# A nanobody on a bacterial DUF5615 domain-containing protein, substitution by substitution

Target, a DUF5615 domain-containing protein from Bacteria (possibly one domain of it): MRLIVDAQLPRRLSIWFCSIGHDSIHTLNLPERNRTADNSVAKIADSDGRIVVTKDSDFLSLKLLTHSPQKLLFVSAGNLNNDSLLHMFESNIDIIEKLFLTFEIVEINASMVIGRNLD

Starting binder, a nanobody (VHH) of 122 residues: QVQLAESGGGLVQAGGSLRLSCAASGRTSGLLPMGWFRQAPGKERDFVAGILISSGRTYYADSVKGRFTITRDNYKNTLYLQMDSLKPEDTAVYYCKGVYYDVETNEDFSVWGQGTLVTVSS

Modelled complex:
Amino acid sequence: MRLIVDAQLPRRLSIWFCSIGHDSIHTLNLPERNRTADNSVAKIADSDGRIVVTKDSDFLSLKLLTHSPQKLLFVSAGNLNNDSLLHMFESNIDIIEKLFLTFEIVEINASMVIGRNLD
Amino acid sequence: QVQLAESGGGLVQAGGSLRLSCAASGRTSGLLPMGWFRQAPGKERDFVAGILISSGRTYYADSVKGRFTITRDNYKNTLYLQMDSLKPEDTAVYYCKGVYYDVETNEDFSVWGQGTLVTVSS
Repeated sequence: MRLIVDAQLPRRLSIWFCSIGHDSIHTLNLPERNRTADNSVAKIADSDGRIVVTKDSDFLSLKLLTHSPQKLLFVSAGNLNNDSLLHMFESNIDIIEKLFLTFEIVEINASMVIGRNLD
Repeated sequence: QVQLAESGGGLVQAGGSLRLSCAASGRTSGLLPMGWFRQAPGKERDFVAGILISSGRTYYADSVKGRFTITRDNYKNTLYLQMDSLKPEDTAVYYCKGVYYDVETNEDFSVWGQGTLVTVSS
């Protein structure tokens, strides 16, 4: 998968995606760093064919309203420490990849991984 | 079910102003983002402005930035679009959109109003 990890998620998650063979960047790698606007992040992701990875409900709302970003991985878990966050992704990465074959939105938390339809 | 009803369209001269309203009724507790779209004759429906319910953050198409203002009255469940410095190219049918999340099916549904016509004469 090609990904961009939003500034509210740790750089360690982006590094972990790379360690398992994915192409991941973090918003702190962008010129505006953590001040990059959500719609600018969505534009960059869509031009690069990247999935936006975020815990910010504003990204989900932007996707639902405007259909951008094209693909969104929404983390609805609360404030997890980095080890719990990485464990959640380690346990579910294969199902996440599978769900993105048919869904534009994948939601993950401690209890579930689901694809969401957008009409 | 949620219903959206637009009002406030009409004929206005270039440089004029209009205020559009979108009243939401029915089961509005599931509405998340709301926004305005427009469709000129023979064109696709284009994004104009949006507001995110949770943050109150607003987004605008580049063609309307600085001229249009989206606001929402949470008490009345009403979305507004203040349109200033109107141009002939703003002529379109304006549609209100909301997104409703169904927790039982994990599906998101777009809800559209019937539209209101705005005509800007030169």

Numbering is sequential along each chain as shown, not a standard antibody scheme. The structures and the verdicts on binding below all come from computation; nobody has tested them at the bench.

## The site and the starting contacts

The target's side of the interface is mostly a helical stretch from Ser57 to Thr66, with Leu60, Leu62, Leu64 and Leu65 supplying grease and Asp58 supplying negative charge. Next to it lie His67 and the C-terminal segment, Ile114 to Asp119, where Arg116 is positive and Asp119 negative.

In the starting model, the binder's CDR1 placed Pro33 against target Ser61 and Leu65. In CDR2, Leu52 touched Asp58 and Ser61, Ser55 hydrogen-bonded to Asp58, Arg57 made salt bridges with Asp38 and Asp58, and Tyr59 rested on Asn39. In CDR3, the Lys97 side chain hydrogen-bonded to the backbone of Leu64 and Leu65, Val99 sat on Leu64, and Asp108 paired with Arg116 while its backbone bonded to that of Asn117 and Asp119. Framework residues Phe37 and Phe47 covered Leu65 and Thr66.

Each variant below was built on the parent, meaning the best design up to that point.

## Around Leu65 and Leu64

The first variant combined Gly35Tyr in CDR1 with Ser54Lys in CDR2. With both in place, affinity for the target would probably decrease sharply, so the parent was kept. Gly35 had only grazed target Leu65, and Ser54 had lightly touched Ser57 and Asp58. The model found no dependable placement for the variant, so there are no new contacts to read. A bulky ring replacing a bare glycine beside Leu65 may have been too large, but the pair was never split, and Ser54Lys could have contributed.

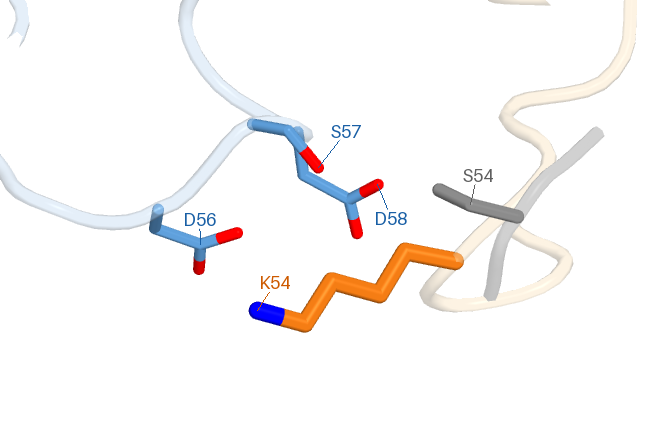
Close-up of Ser54Lys, with the old side chain in gray, the new one in orange and target residues Asp56, Ser57 and Asp58 in blue. Here and below, any dashes link polar atoms that lie close in one sampled model; the discussion ignores those that don't recur across predictions.

Tried Ile51Gly, Val99Met and Asp108Phe together; binding to the target dropped a long way, per model, and the parent stayed. Ile51 had only brushed Leu65, while Val99 packed on Leu64 and Asp108 held Arg116. Again no reliable pose emerged. Phenylalanine carries no charge to offer Arg116, which is a plausible part of the problem, though three changes at once leave the blame shared.

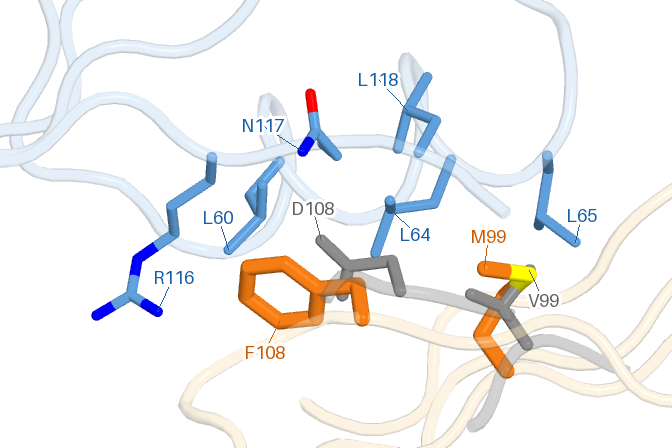
Close-up of Val99Met and Asp108Phe, with target residues Leu60, Leu64, Leu65, Arg116, Asn117 and Leu118.

## The Asp119 end and the leucine face

Next came a single substitution in CDR3, Glu107Arg. Next to the parent, this variant was predicted to bind the target better, and it became the new parent. Glu107 had barely met target Asn117. Arg107 packed on Asp119 and formed a salt bridge with it, and neighbouring Asp108 picked up contact with Leu118. The likely reason is charge: a positive side chain suits Asp119, where a negative one does not.

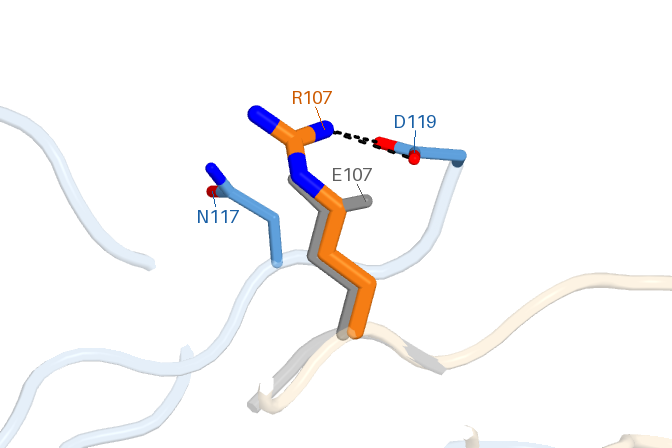
Close-up of Glu107Arg, with target residues Asn117 and Asp119.

Val99His was then tested alone in CDR3. With it, affinity for the target would probably decrease, so Val99 was retained. His99 still lay on Leu64, and Met34 and Leu52 even gained leucine contacts. Against that, Pro33 lost Ser61 and Tyr59 lost its contacts with Asp38. A more polar ring is probably a poorer match than valine for a leucine, although the contact list alone doesn't settle it.

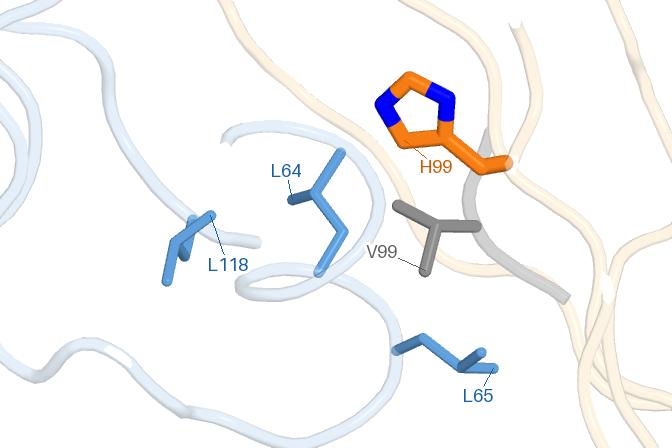
Close-up of Val99His, with target residues Leu64, Leu65 and Leu118.

Tried Pro33Glu in CDR1 with Tyr59Gly in CDR2; binding to the target fell steeply, per model, and neither was carried forward. In the parent, Pro33 covered Ser61 and Leu65, while Tyr59 packed on Asp38 and Asn39 and hydrogen-bonded to Asp38. The variant had no trustworthy pose. Glutamate puts a charge against a greasy patch, and glycine removes the whole tyrosine side chain; either could have hurt, and the test does not say which did more.

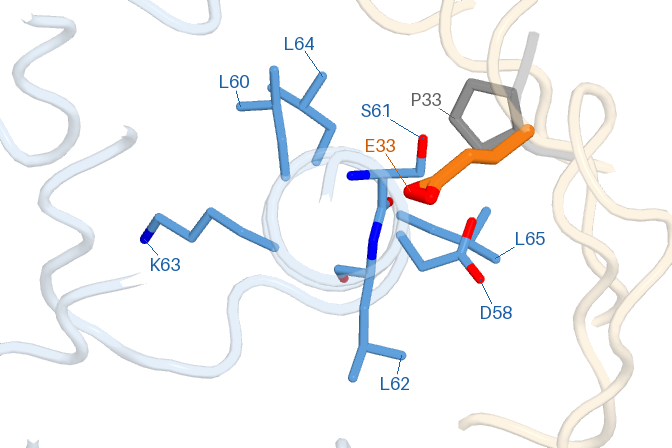
Close-up of Pro33Glu, the variant laid onto the earlier design's pose, with target residues Asp58, Leu60, Ser61, Leu62, Lys63, Leu64 and Leu65.

Another variant paired Gly50Pro in CDR2 with Val99Ser in CDR3. Next to the parent, it was predicted to bind the target worse, and the parent stood. Gly50 had only a faint contact with Leu65, and Pro50 had no lasting one. Ser99 stayed on Leu64, while Asn106 gained a hydrogen bond to the backbone of Gly115 and Arg107 packed on Asn117. Serine is smaller and more polar than valine, which may have weakened the fit to Leu64, but Gly50Pro may share the cost.

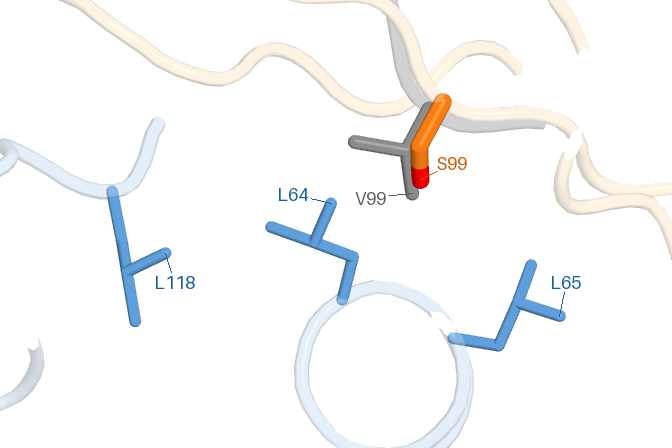
Close-up of Val99Ser, with target residues Leu64, Leu65 and Leu118.

The next variant carried Leu31Ile and Leu32Lys in CDR1 and Asp108His in CDR3. With all three, affinity for the target would probably stay about where it was, so the parent was not replaced. Positions 31 and 32 had no steady target contact before or after. His108 kept Leu64 but lost Leu118, the Arg116 salt bridge and the backbone bonds to Asn117 and Asp119. Lys97 also lost its bond to the Leu64 backbone, and Tyr101 came away from Arg116. Arg57 gained a salt bridge with Asp56. The contacts don't explain why so much loss left the prediction level.

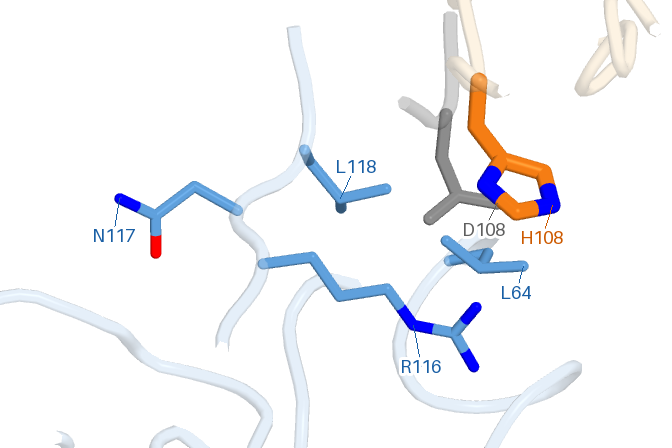
Close-up of Asp108His, with target residues Leu64, Arg116, Asn117 and Leu118.

## From Asp58 across to His67

Tried Ser55Ala in CDR2 and Ser110Arg in CDR3; binding to the target rose, per model, and both became part of the parent. Ser55 had hydrogen-bonded to Asp58, and Ala55 made no steady contact. Ser110 had only skimmed Leu118 and Asp119, whereas Arg110 hydrogen-bonded to His67 and packed on His67 and Leu118. Elsewhere, Ile53 settled on Leu60 and its backbone bonded to Ser61, and Pro33 reached Leu64, while contacts with Asp38 from Arg57 and Tyr59 disappeared. The longer arginine probably helped by reaching more of the surface, but the two substitutions were not separated.

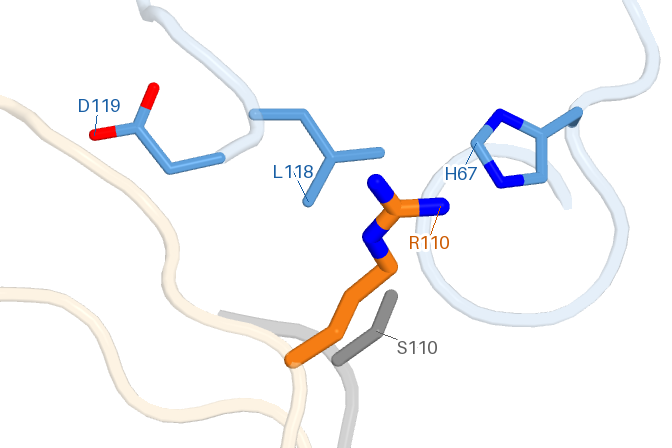
Close-up of Ser110Arg, with target residues His67, Leu118 and Asp119.

Arg107Lys and Phe109Leu, both in CDR3, followed. Next to the parent, this variant was predicted to bind the target worse, so Arg107 and Phe109 remained. Lys107 still packed on Asn117 but no longer had the salt bridge with Asp119; Leu109 still touched Asp119. Arg110 took up a salt bridge with Asp119, yet Asn106 lost Ile114 and its backbone bond with Asn117. Losing the Arg107 salt bridge is a reasonable suspect, with the smaller, non-aromatic Leu109 as another.

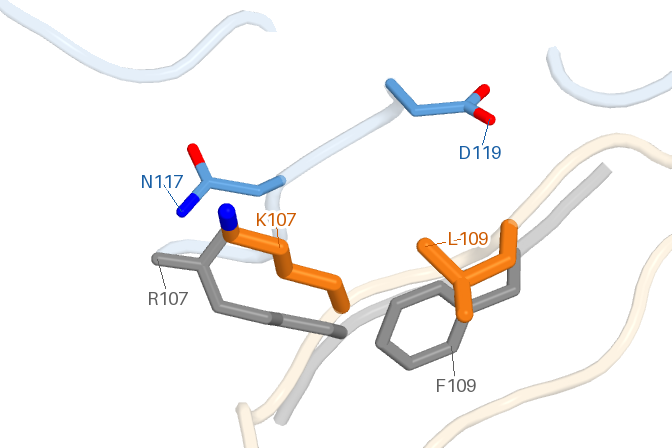
Close-up of Arg107Lys and Phe109Leu, with target residues Asn117 and Asp119.

## CDR1 and CDR2 over the helix

Gly35Asn was tried by itself in CDR1. With it, affinity for the target would probably decrease greatly, and Gly35 was kept. The glycine had made only slight contact with Leu65, and the variant yielded no convincing pose. Here the fall belongs to one substitution. Adding a polar side chain where there had been none, close to a leucine, is the likely trouble.

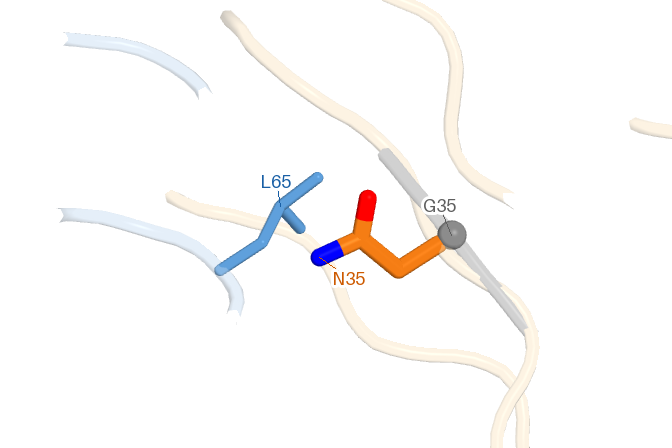
Close-up of Gly35Asn, the variant laid onto the earlier design's pose, with target residue Leu65.

Tried Met34Glu, Ile53Leu and Val99His together; binding to the target dropped heavily, per model, and the parent was unchanged. Met34 had lightly touched Leu65, Ile53 packed on Leu60 with a backbone bond to Ser61, and Val99 covered Leu64. No firm placement survived. Val99His alone had earlier given a milder predicted loss, so the others may well have added to it; a negative Glu34 near Leu65 is one plausible contributor.

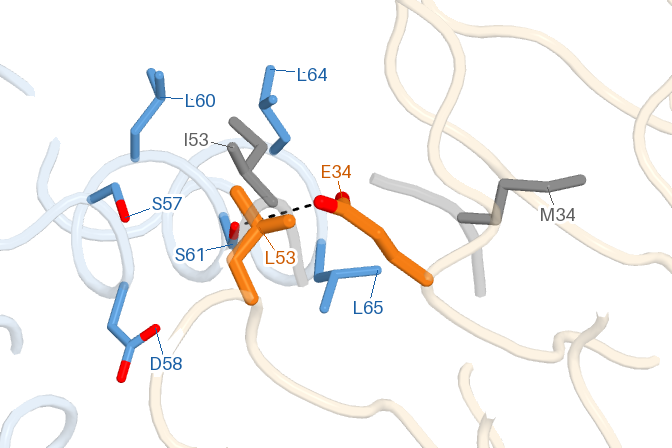
Close-up of Met34Glu and Ile53Leu, with target residues Ser57, Asp58, Leu60, Ser61, Leu64 and Leu65.

The next variant joined Pro33Ala, Asp108Glu and Arg110Thr. Next to the parent, it was predicted to bind the target worse, and none of the three was adopted. The binder shifted on the target. Ala33 kept Leu65 but lost Ser61 and Leu64. Glu108 preserved the salt bridge with Arg116 and the packing on Leu64, and added Leu60, but lost Leu118 and the backbone bonds to Asn117 and Asp119. Thr110 swapped the His67 and Leu118 contacts for a hydrogen bond to Asp119. Ile53 also lost Leu60 and Ser61. Alanine's smaller surface may be part of the reason; the shift prevents a cleaner assignment.

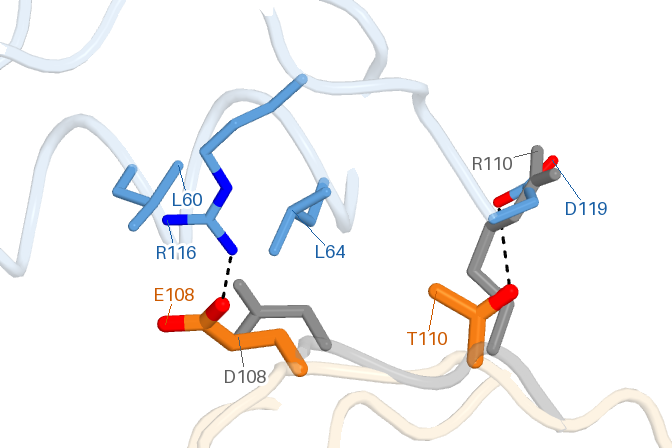
Close-up of Asp108Glu and Arg110Thr, the old binder laid onto the new pose, with target residues Leu60, Leu64, Arg116 and Asp119.

Gly35Thr, Leu52Ile and Arg107Leu were then combined. With these, affinity for the target would probably decrease by a wide margin, so the parent held. Before the change, Gly35 grazed Leu65, Leu52 packed on Asp58 and Ser61, and Arg107 held Asp119 by charge. The model could not place the variant with any assurance. Leucine at 107 cannot form that salt bridge, and threonine adds bulk at 35; both are candidates, and neither is isolated.

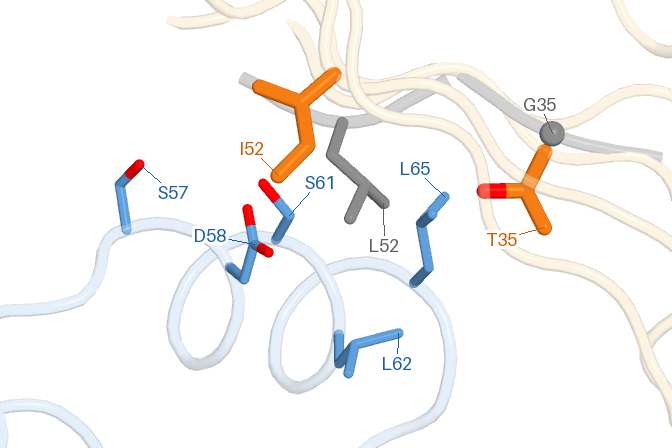
Close-up of Gly35Thr and Leu52Ile, the variant laid onto the earlier design's pose, with target residues Ser57, Asp58, Ser61, Leu62 and Leu65.

## CDR2 and CDR3 together

Tried Leu52Gly in CDR2 with Val103Leu and Arg110Val in CDR3; binding to the target went up, per model, and all three entered the parent. Gly52 barely touched Ser61, where Leu52 had packed on it and Asp58. Position 103 had no steady contact either way. Val110 gave up His67 and kept only light contact with Leu118 and Asp119. Meanwhile, Tyr59 exchanged its hydrogen bond to Asn39 for one to Asp58, and packed on Asp58 and Ser61. Removing bulk at 52 may have let Tyr59 come in, but the gain belongs to the set.

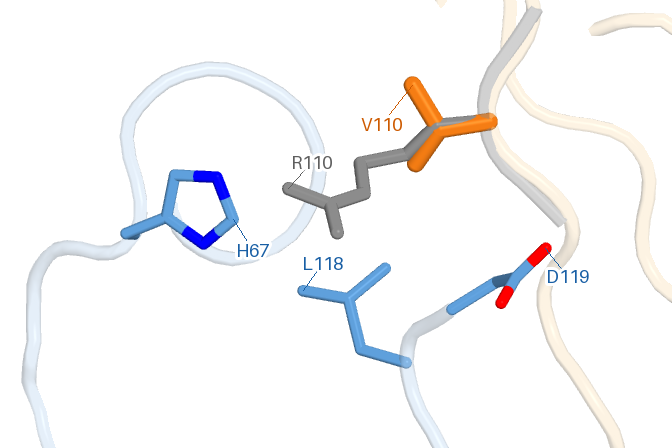
Close-up of Arg110Val, with target residues His67, Leu118 and Asp119.

Lys97Arg and Asp108Glu, a pair of charge-preserving substitutions in CDR3, came next. Next to the parent, the variant was predicted to bind the target worse, and both original residues stayed. The binder sat differently: Arg97 met Ser19 instead of Leu64 and Leu65, and Glu108 packed on Ile15 instead of pairing with Arg116. Keeping the charge evidently did not keep the contacts. The larger side chains may not have fitted the old arrangement, though the data can't say which one mattered.

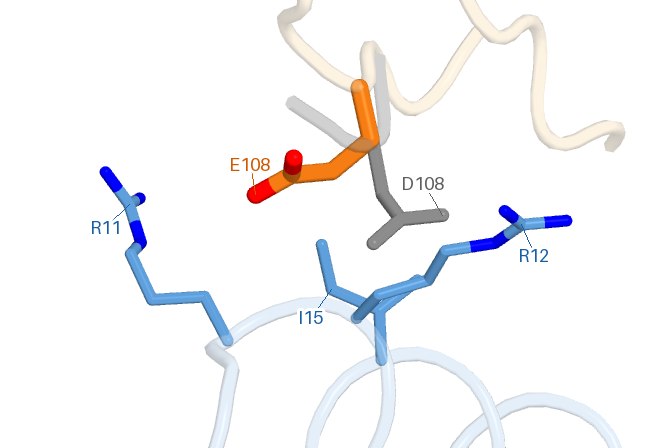
Close-up of Asp108Glu, the old binder laid onto the new pose, with target residues Arg11, Arg12 and Ile15.

Ile53Asn was tested alone in CDR2. With it, affinity for the target would probably decrease, and Ile53 was retained. Isoleucine had packed on Leu60, and its backbone had bonded to Ser61; Asn53 only brushed Ser61. A polar side chain is likely a poor replacement for a greasy one facing Leu60.

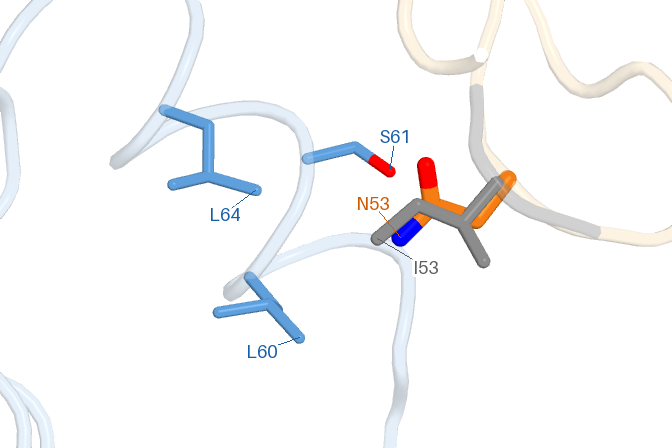
Close-up of Ile53Asn, with target residues Leu60, Ser61 and Leu64.

Tried Lys97Ile with Asp108Gln in CDR3; binding to the target plunged, per model, and the parent was left as it was. Lys97 had hydrogen-bonded to the backbone of Leu64 and Leu65, and Asp108 had paired with Arg116. The variant gave no dependable pose. Isoleucine's side chain cannot hydrogen-bond, and glutamine has no charge for a salt bridge, so losing either role could explain the fall.

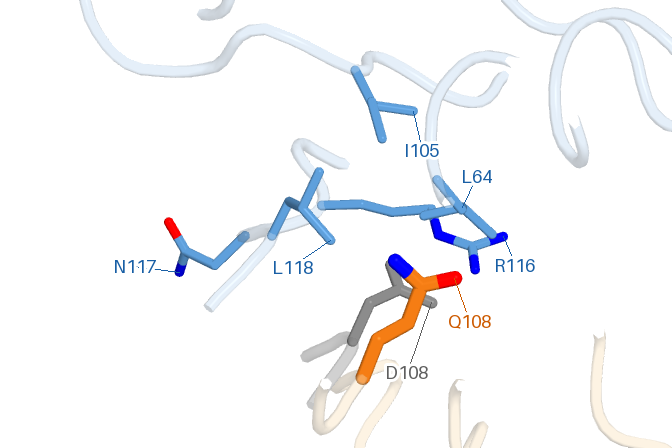
Close-up of Asp108Gln, the variant laid onto the earlier design's pose, with target residues Leu64, Ile105, Arg116, Asn117 and Leu118.

## The final complex

The best design overall was the parent that carried Leu52Gly, Ser55Ala, Val103Leu, Glu107Arg and Ser110Val relative to the start. It was predicted to bind far better than the starting nanobody, with a well-defined modelled interface.

Final binder: QVQLAESGGGLVQAGGSLRLSCAASGRTSGLLPMGWFRQAPGKERDFVAGIGISAGRTYYADSVKGRFTITRDNYKNTLYLQMDSLKPEDTAVYYCKGVYYDLETNRDFVVWGQGTLVTVSS

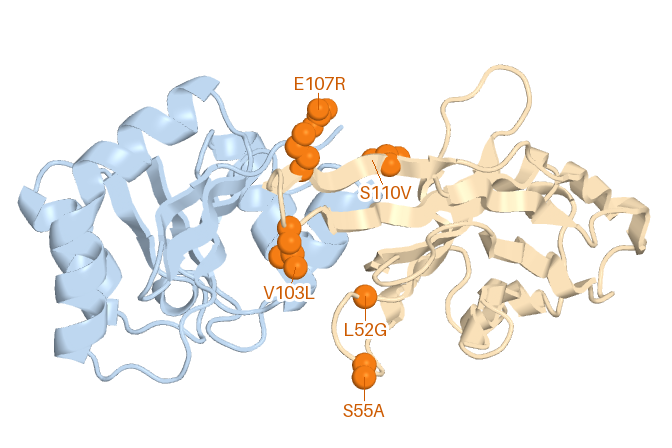
The whole final complex, with the target in pale blue, the binder in pale orange and the side chains that differ from the start as orange spheres.

## What this target wants from a binder

The predictions favored a greasy surface over the helix, with charges placed at its edges. Pro33, Ile53 and Val99 covered Leu60, Leu64 and Leu65 in the final model. Asparagine at 53 and histidine at 99 were each predicted to be worse on their own, so polar replacements there look unpromising. Pro33 was changed only in combinations, which makes the case for it weaker.

Position 35 favored glycine: asparagine alone brought a large predicted loss, and the variants containing tyrosine or threonine also fell far. Side chains there are best avoided.

At position 107, a positive charge facing Asp119 had the clearest support, with arginine better than glutamate in a single substitution. Lysine and leucine appeared only in losing combinations. Lys97, bonded to the backbone of Leu64 and Leu65, and Asp108, paired with Arg116, look worth keeping, with some doubt: they were never changed alone, and a variant with histidine at 108 held level.

Around Asp58, Arg57 and Tyr59 carried the final contacts, while small residues at 52 and 55 were compatible with better predictions. Position 110 was flexible: arginine and then valine each arrived in an improved set, so neither is a firm requirement.